# Designing a minibinder against a MIP18 family-like protein

The target was a MIP18 family-like domain-containing protein from Bacteroidota.

Target sequence: MTFDENDKNYDFQRRAEMVLYEVMDPELMVNIIDLGLVYDIDFPAEDKVHVLMTLTSPFCPMGDAIKMGVTNALEKEFPEIEVEIELTFEPAWNYDFVSPEGMMELQNR

Starting binder sequence: SNYNPFGMTKKEMAKVLLNPLAEEGDFILEKLENSDILSDEKKEKMLDILRRYKKLIDEGVEDIDKDEFAEEFDDFTDEDWIKIYRLLAQR

Computed backbone of the complex, before any changes:
Amino acid sequence: MTFDENDKNYDFQRRAEMVLYEVMDPELMVNIIDLGLVYDIDFPAEDKVHVLMTLTSPFCPMGDAIKMGVTNALEKEFPEIEVEIELTFEPAWNYDFVSPEGMMELQNR
Amino acid sequence: SNYNPFGMTKKEMAKVLLNPLAEEGDFILEKLENSDILSDEKKEKMLDILRRYKKLIDEGVEDIDKDEFAEEFDDFTDEDWIKIYRLLAQR
């Protein structure tokens, strides 16, 4: 995931990405950014953040847990912001989305 | 530790656990029943809470007090919740 440096929301997008490093996936115990679960972060309104993300499996019952963790992290960084989370499986997640840092975490197990 | 790696309080983790019971309850209950991640006493307490909640869902009760059910987990520690969530996230 990369942001356009010329986007008016670039600084907000970078701040949002930074706090989402604090949210761990309960299956793999690696943060959701390094796992490549977050596909995009946008600010469609001054007081609204939209997160496009996936899960490691569409059958995982813990999707609401991850969504709550993402919401809490973003509300802490951006007080009074409305958080909208869109789950998608197009594309479905796979291990190729994992960052080098995330892959090191998985391989050191 | 007092830190929750999933970004939630213990109360939030208890409430969020109730959400998937409507569609995934049989899977969740079977997985928890067959696990040994908790003491027998806590395991039976958790299963009792979840089964009573699921029974209300199955009976079509609409205004179930999630906060009341979540509060029954008040003696569960952060370590208990991490174990539960890791178990349920595994395929």
């Amino acid at each position: 995931m990369t942001f356009d440096e010329n986007d008016k929301n670039y600084d907000f997008q970078r701040r949002a990405e930074m706090v989402l490093y604090e949210v761990m996936d309960p299956e793999l115990m690696v943060n959701i950014i390094d796992l490549g679960l977050v596909y995009d972060i946008d600010f469609p309104a001054e007081d609204k953040v939209h997160v496009l993300m996936t899960l490691t499996s569409p059958f995982c019952p813990m999707g609401d847990a991850i969504k709550m963790g993402v919401t809490n992290a973003l509300e802490k960084e951006f007080p009074e912001i409305e958080v909208e989370i869109e789950l998608t499986f197009e594309p479905a997640w796979n291990y190729d989305f994992v960052s080098p840092e995330g892959m090191m975490e998985l391989q050191n197990r | 530790s007092n830190y929750n790696p999933f970004g939630m309080t213990k109360k939030e983790m208890a409430k969020v656990l109730l959400n998937p019971l409507a569609e995934e309850g049989d899977f969740i209950l079977e997985k928890l029943e067959n696990s040994d991640i908790l003491s027998d006493e806590k395991k039976e307490k958790m299963l009792d809470i979840l089964r009573r909640y699921k029974k209300l869902i199955d009976e079509g009760v609409e205004d179930i007090d999630k906060d009341e059910f979540a509060e029954e987990f008040d003696d569960f520690t952060d370590e208990d919740w991490i174990k539960i969530y890791r178990l349920l996230a595994q395929r």

All structures and binding effects described here were predicted by a model, and experiments might show something different.

## Helix 1 and the N-terminal loop

Step 1 applied V16M+E24K+R86K to the starting binder, the first template (the best design so far). In binder helix 1, V16 lay against target D64, A65 and M68, and E24 against target P61. R86, in helix 4, touched target M29. The mutations left the predicted hold on the target looser, and the template stayed. All three new side chains kept those partners, and K24 added a hydrogen bond to the backbone of target C60, so the contacts did not explain the loss.

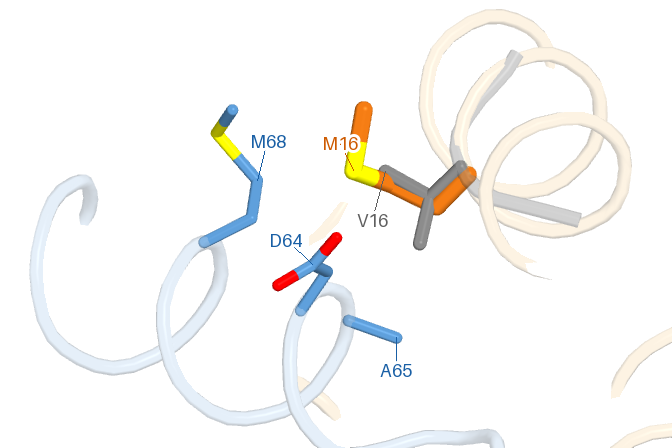
V16M is shown beside target D64, A65 and M68, with the old side chain gray, the new one orange and the target's residues blue. Here and below, any dashes link polar atoms that lie close in one sampled model; a bond that most other predictions lack is treated as absent in the text.

Step 2 made P5K in the binder's N-terminal loop, where P5 touched target M24 and M29 and shared a backbone-to-backbone hydrogen bond with M24. The binder bearing it was predicted to underperform the template by a wide margin. It could not be placed on the target with confidence. Proline restricts backbone motion, and in this particular sequence the loop may have relied on that restraint.

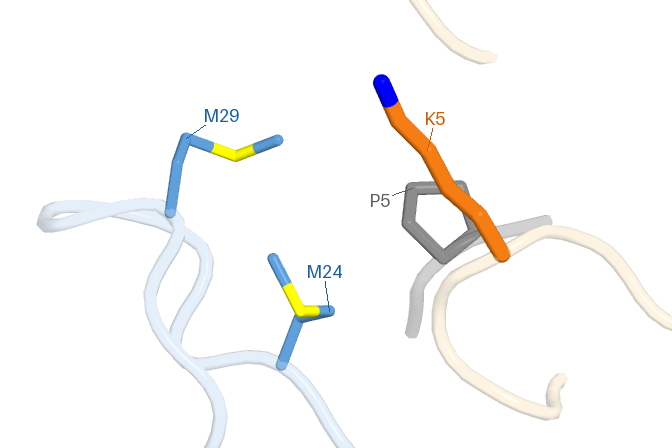
P5K is shown with target M24 and M29.

Step 3 combined E12Q+F27E+Y85F. In helix 1, E12 hydrogen-bonded to target N72 and F27 grazed target P61, while Y85 in helix 4 rested on target M62 and A65. The set's computed standing was far below the template's. Q12 kept its bond and reached target M68, but E27 had no stable partner and F85 lost target A65. Binder V16 and N19 also lost their contacts with target D64, suggesting a shift of helix 1 that could not be traced to one mutation.

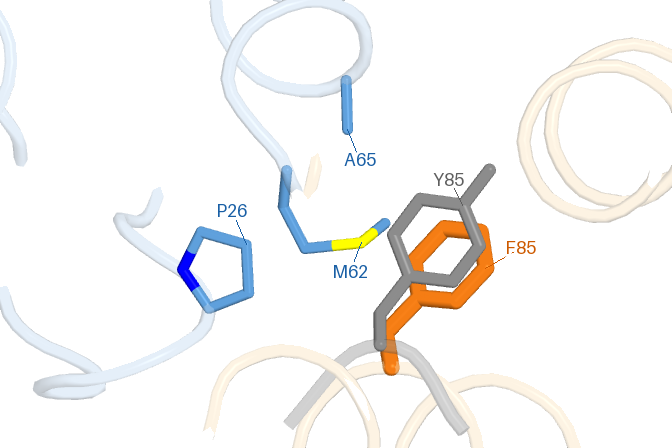
Y85F is shown with target P26, M62 and A65.

Step 4 tried M8L+V16M+E24K. Loop residue M8 lay on target A65 and M68, V16 on those and D64, and E24 on target P61. Predicted affinity improved, and this design became the template. L8 reached target G69 as well, M16 kept valine's partners, and K24 hydrogen-bonded to the backbone of target F59 and C60. Binder P20 and I28 joined K24 against target P61. Since V16M+E24K had also appeared in step 1, the difference lay in adding M8L, retaining R86, or both. Branched, less flexible leucine may have fitted the target helix more snugly.

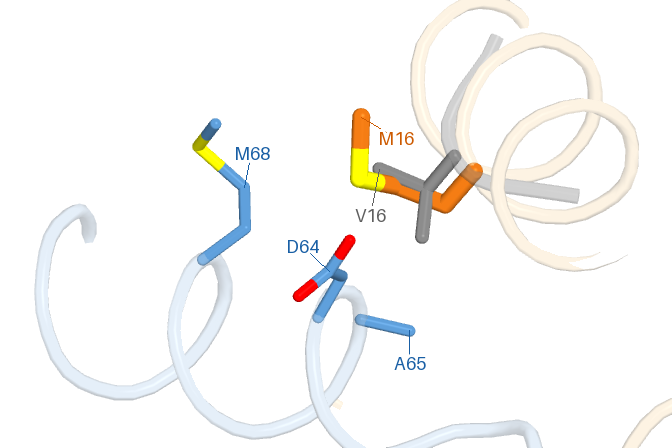
V16M is shown with target D64, A65 and M68.

## Helix 4

Step 5 made L88I, at a helix 4 position that touched target M62. The mutation left the modelled hold tighter and was carried forward. I88 contacted both P61 and M62 of the target, while binder I28 let go of P61. Isoleucine is as large as leucine but branches nearer the backbone, so the gain probably came from a better match in shape to this nonpolar patch.

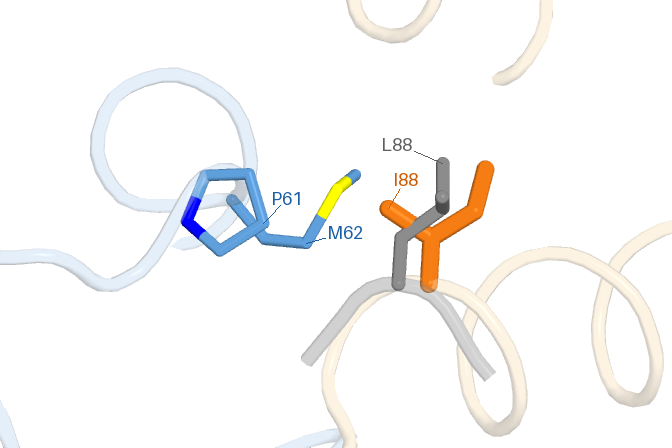
L88I is shown with target P61 and M62.

Step 6 made I82A in the same helix, where I82 had no lasting contact with the target. The binder bearing it fell far short of the template in the predictions, and no reliable binding arrangement emerged. Alanine removes most of isoleucine's hydrophobic bulk, which may have been needed within the binder to keep helix 4 in position.

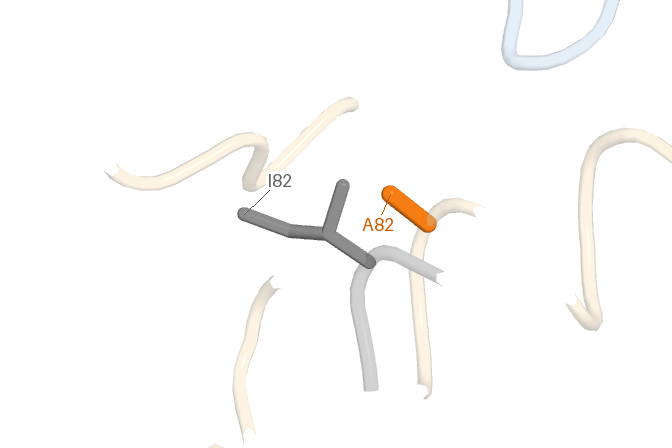
I82A is shown, with no target residue near enough to be drawn.

## The N-terminal loop and the helices that share its interface

Step 7 combined F6Y+L8M+A89V. F6 lay against target M24, P26 and M29, L8 against target A65 and M68, and A89 of helix 4 against target P26 and E27. Predicted affinity was greatly reduced. Those contacts all persisted, V89 added target M62, and binder E12 added target M68, so lost contacts were not the explanation. A poorly accommodated tyrosine hydroxyl, a more flexible methionine or crowding by valine could each have contributed.

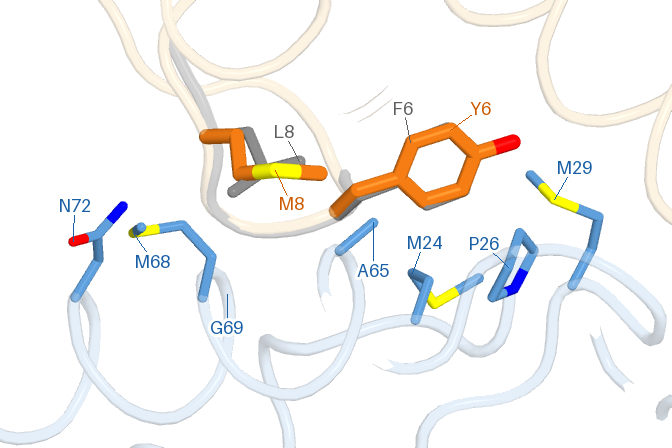
F6Y+L8M is shown with target M24, P26, M29, A65, M68, G69 and N72.

Step 8 introduced Y3I+L8P+R91K, all in binder loops. Y3 leaned on target N72, L8 on target A65 and M68, and the terminal R91 only brushed target E27 and S57. The mutations left the computed hold much looser, with no dependable picture of the complex. Proline lacks a backbone NH and might have distorted the approach to helix 1, although its effect was not separated from the others.

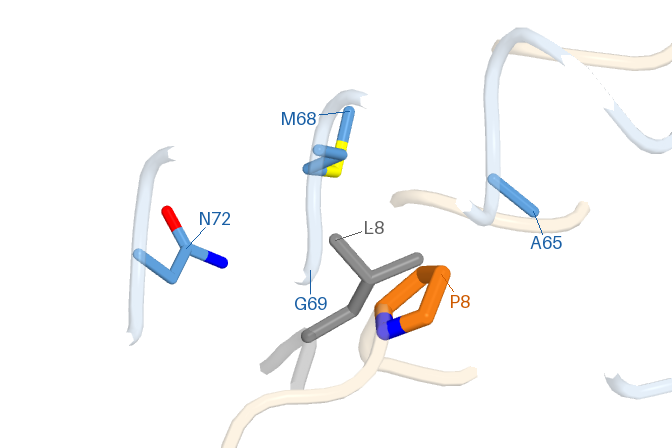
L8P is shown with target A65, M68, G69 and N72.

Step 9 tried F6L+L8Q+R86G. F6 covered target M24, P26 and M29, L8 met target A65 and M68, and R86 touched target M29. This binder was predicted to perform far worse than the template, and its position on the target was uncertain. The set removed an aromatic ring, put a polar amide at a nonpolar contact and placed flexible glycine in a helix, any of which could have been costly.

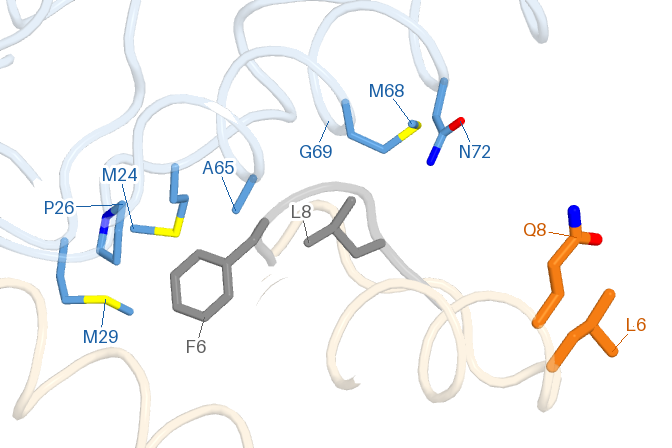
F6L+L8Q is shown laid onto the template's pose, near target M24, P26, M29, A65 and M68.

Step 10 made P5V+E12Y+K24L. In the template, P5 held target M24 through packing and a backbone hydrogen bond, E12 bonded to target N72, and K24 bonded to the backbone of target F59 while lying on P61. The set stood far below the template in the predictions, and its contacts could not be assigned reliably. Leucine cannot donate lysine's side-chain hydrogen bond, and tyrosine is much bulkier than glutamate, so disturbed polar contacts were one plausible cause.

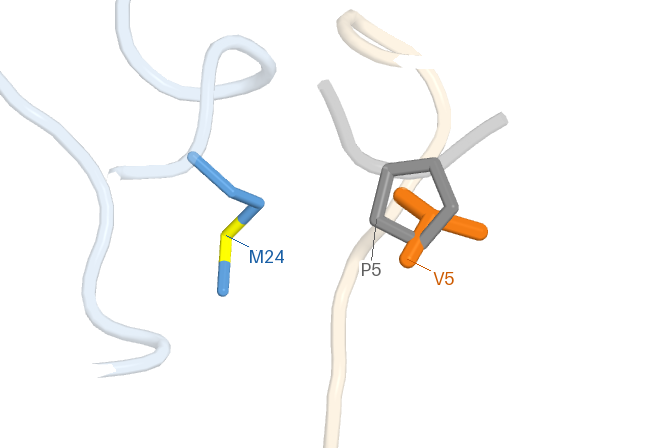
P5V is shown with target M24.

## Around target P61, M62 and M24

Step 11 combined P20N+K24I+R86Q. P20, in helix 1, lightly touched target P61, K24 engaged target F59 and P61, and R86 lay on target M29. Expected affinity dropped sharply, and the model found no convincing placement. Isoleucine could not bond to the target backbone as lysine had, and replacing proline may have altered the shape of helix 1, but the three effects could not be told apart.

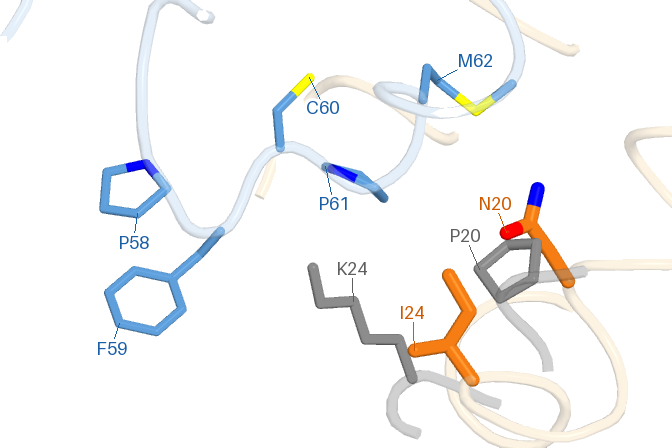
P20N+K24I is shown with target P58, F59, C60, P61 and M62.

Step 12 repeated P5K on the current template, where P5 touched target M24 and bonded to its backbone. The mutation left the predicted hold about as it was and was not adopted. K5 preserved both interactions, as a backbone hydrogen bond need not depend on the side chain. The contrast with step 2 suggested that the mutations adopted since then had made the interface less reliant on this proline.

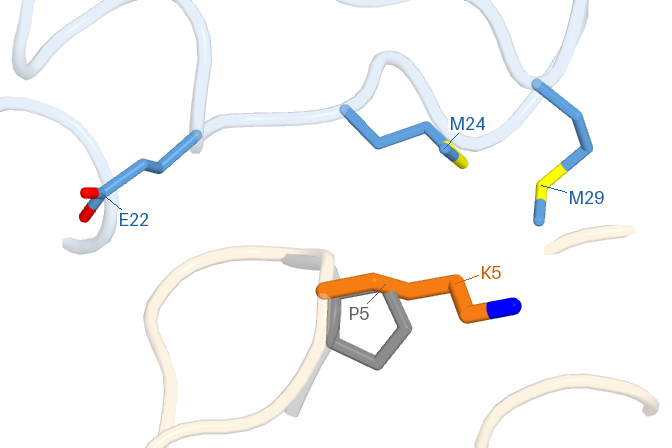
P5K is shown with target E22, M24 and M29.

Step 13 tried P20N+K24I+Y85F. P20 skimmed target P61, K24 contacted target F59 and P61, and Y85 sat on target M62 and A65. The binder bearing these mutations was computed to trail the template badly, with no trustworthy bound structure. It shared P20N+K24I with step 11 and Y85F with step 3, both large losses, which cast suspicion on each part without isolating either.

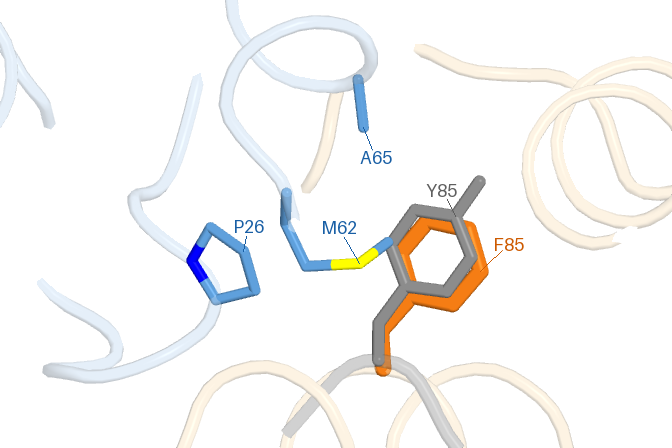
Y85F is shown with target P26, M62 and A65.

Step 14 made F6H+L8M+Y85R. F6 rested on target M24, P26 and M29, L8 on target A65 and M68, and Y85 on target M62 and A65. The set's predicted standing was far beneath the template's, and its binding geometry was unresolved. Two aromatic residues facing largely nonpolar surfaces had become more polar or charged, and such groups were probably harder to draw out of water.

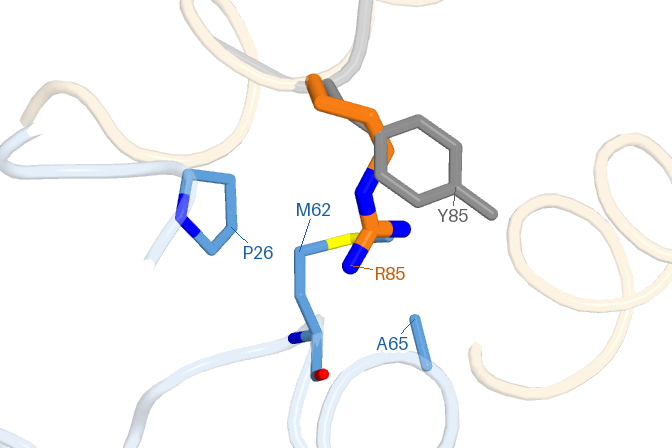
Y85R is shown laid onto the template's pose, near target P26, M62 and A65.

Step 15 combined P5K+F27Y+E71K. P5 touched and bonded to target M24, F27 made glancing contact with target P61, and E71 in helix 3 had no regular target partner. Predicted affinity improved, and all three mutations entered the template. The new residues made essentially the same contacts as the old, leaving the gain unexplained. Because P5K alone had been neutral in step 12, the benefit presumably required F27Y, E71K or both.

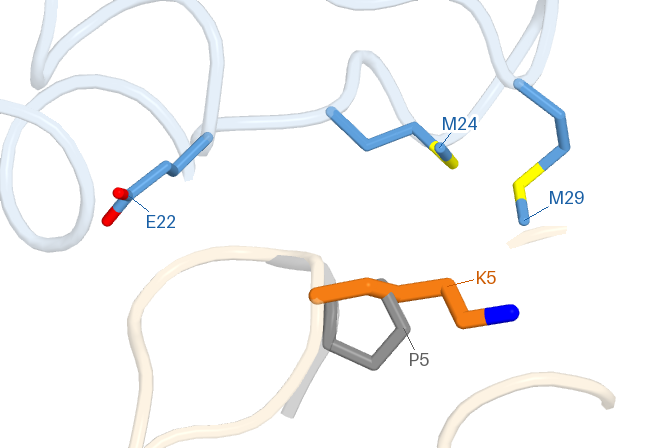
P5K is shown beside target E22, M24 and M29.

## Small side chains on helices 1 and 4

Step 16 made P20Y, replacing a proline that now sat against target P61. The mutation left the modelled hold looser and was not kept. Y20 lay on target M62 and hydrogen-bonded to the backbone of target A65, and binder A89 also reached M62. However, binder N19 lost its bond to target D64, and I88 lost target P61. The large ring seemed to have won its own contacts by displacing established ones.

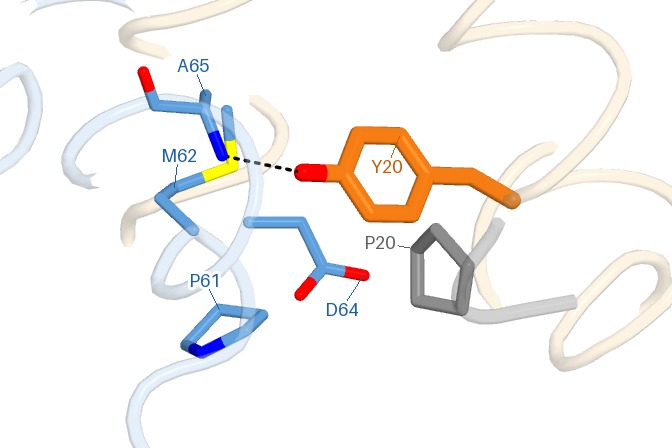
P20Y is shown with target P61, M62, D64 and A65.

Step 17 made A89F in helix 4, where alanine's methyl group met target P26 and E27. The binder bearing it was predicted to underperform the template severely, and it could not be confidently positioned. A phenyl ring was probably too large for this close approach. The loss in step 7, which included A89V, was consistent with that reading.

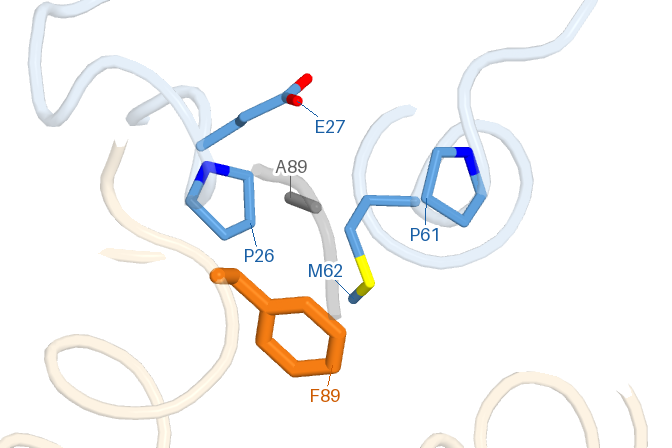
A89F is shown with target P26, E27, P61 and M62.

## The whole interface

The best design came from step 15. It carried P5K+M8L+V16M+E24K+F27Y+E71K+L88I and was predicted to bind far better than the start, with a confidently modelled interface.

Final binder sequence: SNYNKFGLTKKEMAKMLLNPLAEKGDYILEKLENSDILSDEKKEKMLDILRRYKKLIDEGVEDIDKDEFAKEFDDFTDEDWIKIYRLIAQR

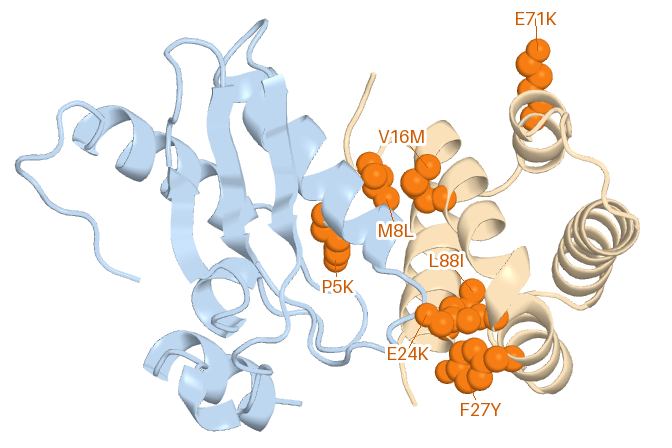
The final complex is shown with the target pale blue, the binder pale orange and the side chains that differ from the start as orange spheres.

The predictions favored a binder that covered the target's methionines and prolines with well-fitted hydrophobic side chains. In the binder's loop, that meant aromatic F6 on target M24, P26 and M29, and aliphatic L8 on target A65 and M68. In helix 4, it meant aromatic Y85 on target M62 and A65, branched I88 on target P61 and M62, and small A89 against target P26 and E27. Binder R86 also lay on target M29, though near the like charge of target R109. Helix 1 supplied M16 against target D64 and A65, compact P20 on target P61, and the long chain of K24 along target F59 and P61.

Hydrogen bonds complemented this packing. They joined the backbones of binder K5 and target M24, the G7 backbone and E12 to target N72, N19 to target D64, and R91 to target S57. Position 5 accepted lysine only once other parts of the interface had changed.

The predictions argued most directly against large rings at binder positions 20 and 89, and against trimming I82 despite its lack of steady target contact. Less certainly, because those mutations came in groups, they disfavored more polar residues at 6 and 8, proline at 8, replacing Y85, and purely aliphatic side chains at 24. Overall, they favored a close fit that preserved neighboring interactions over simply adding contacts.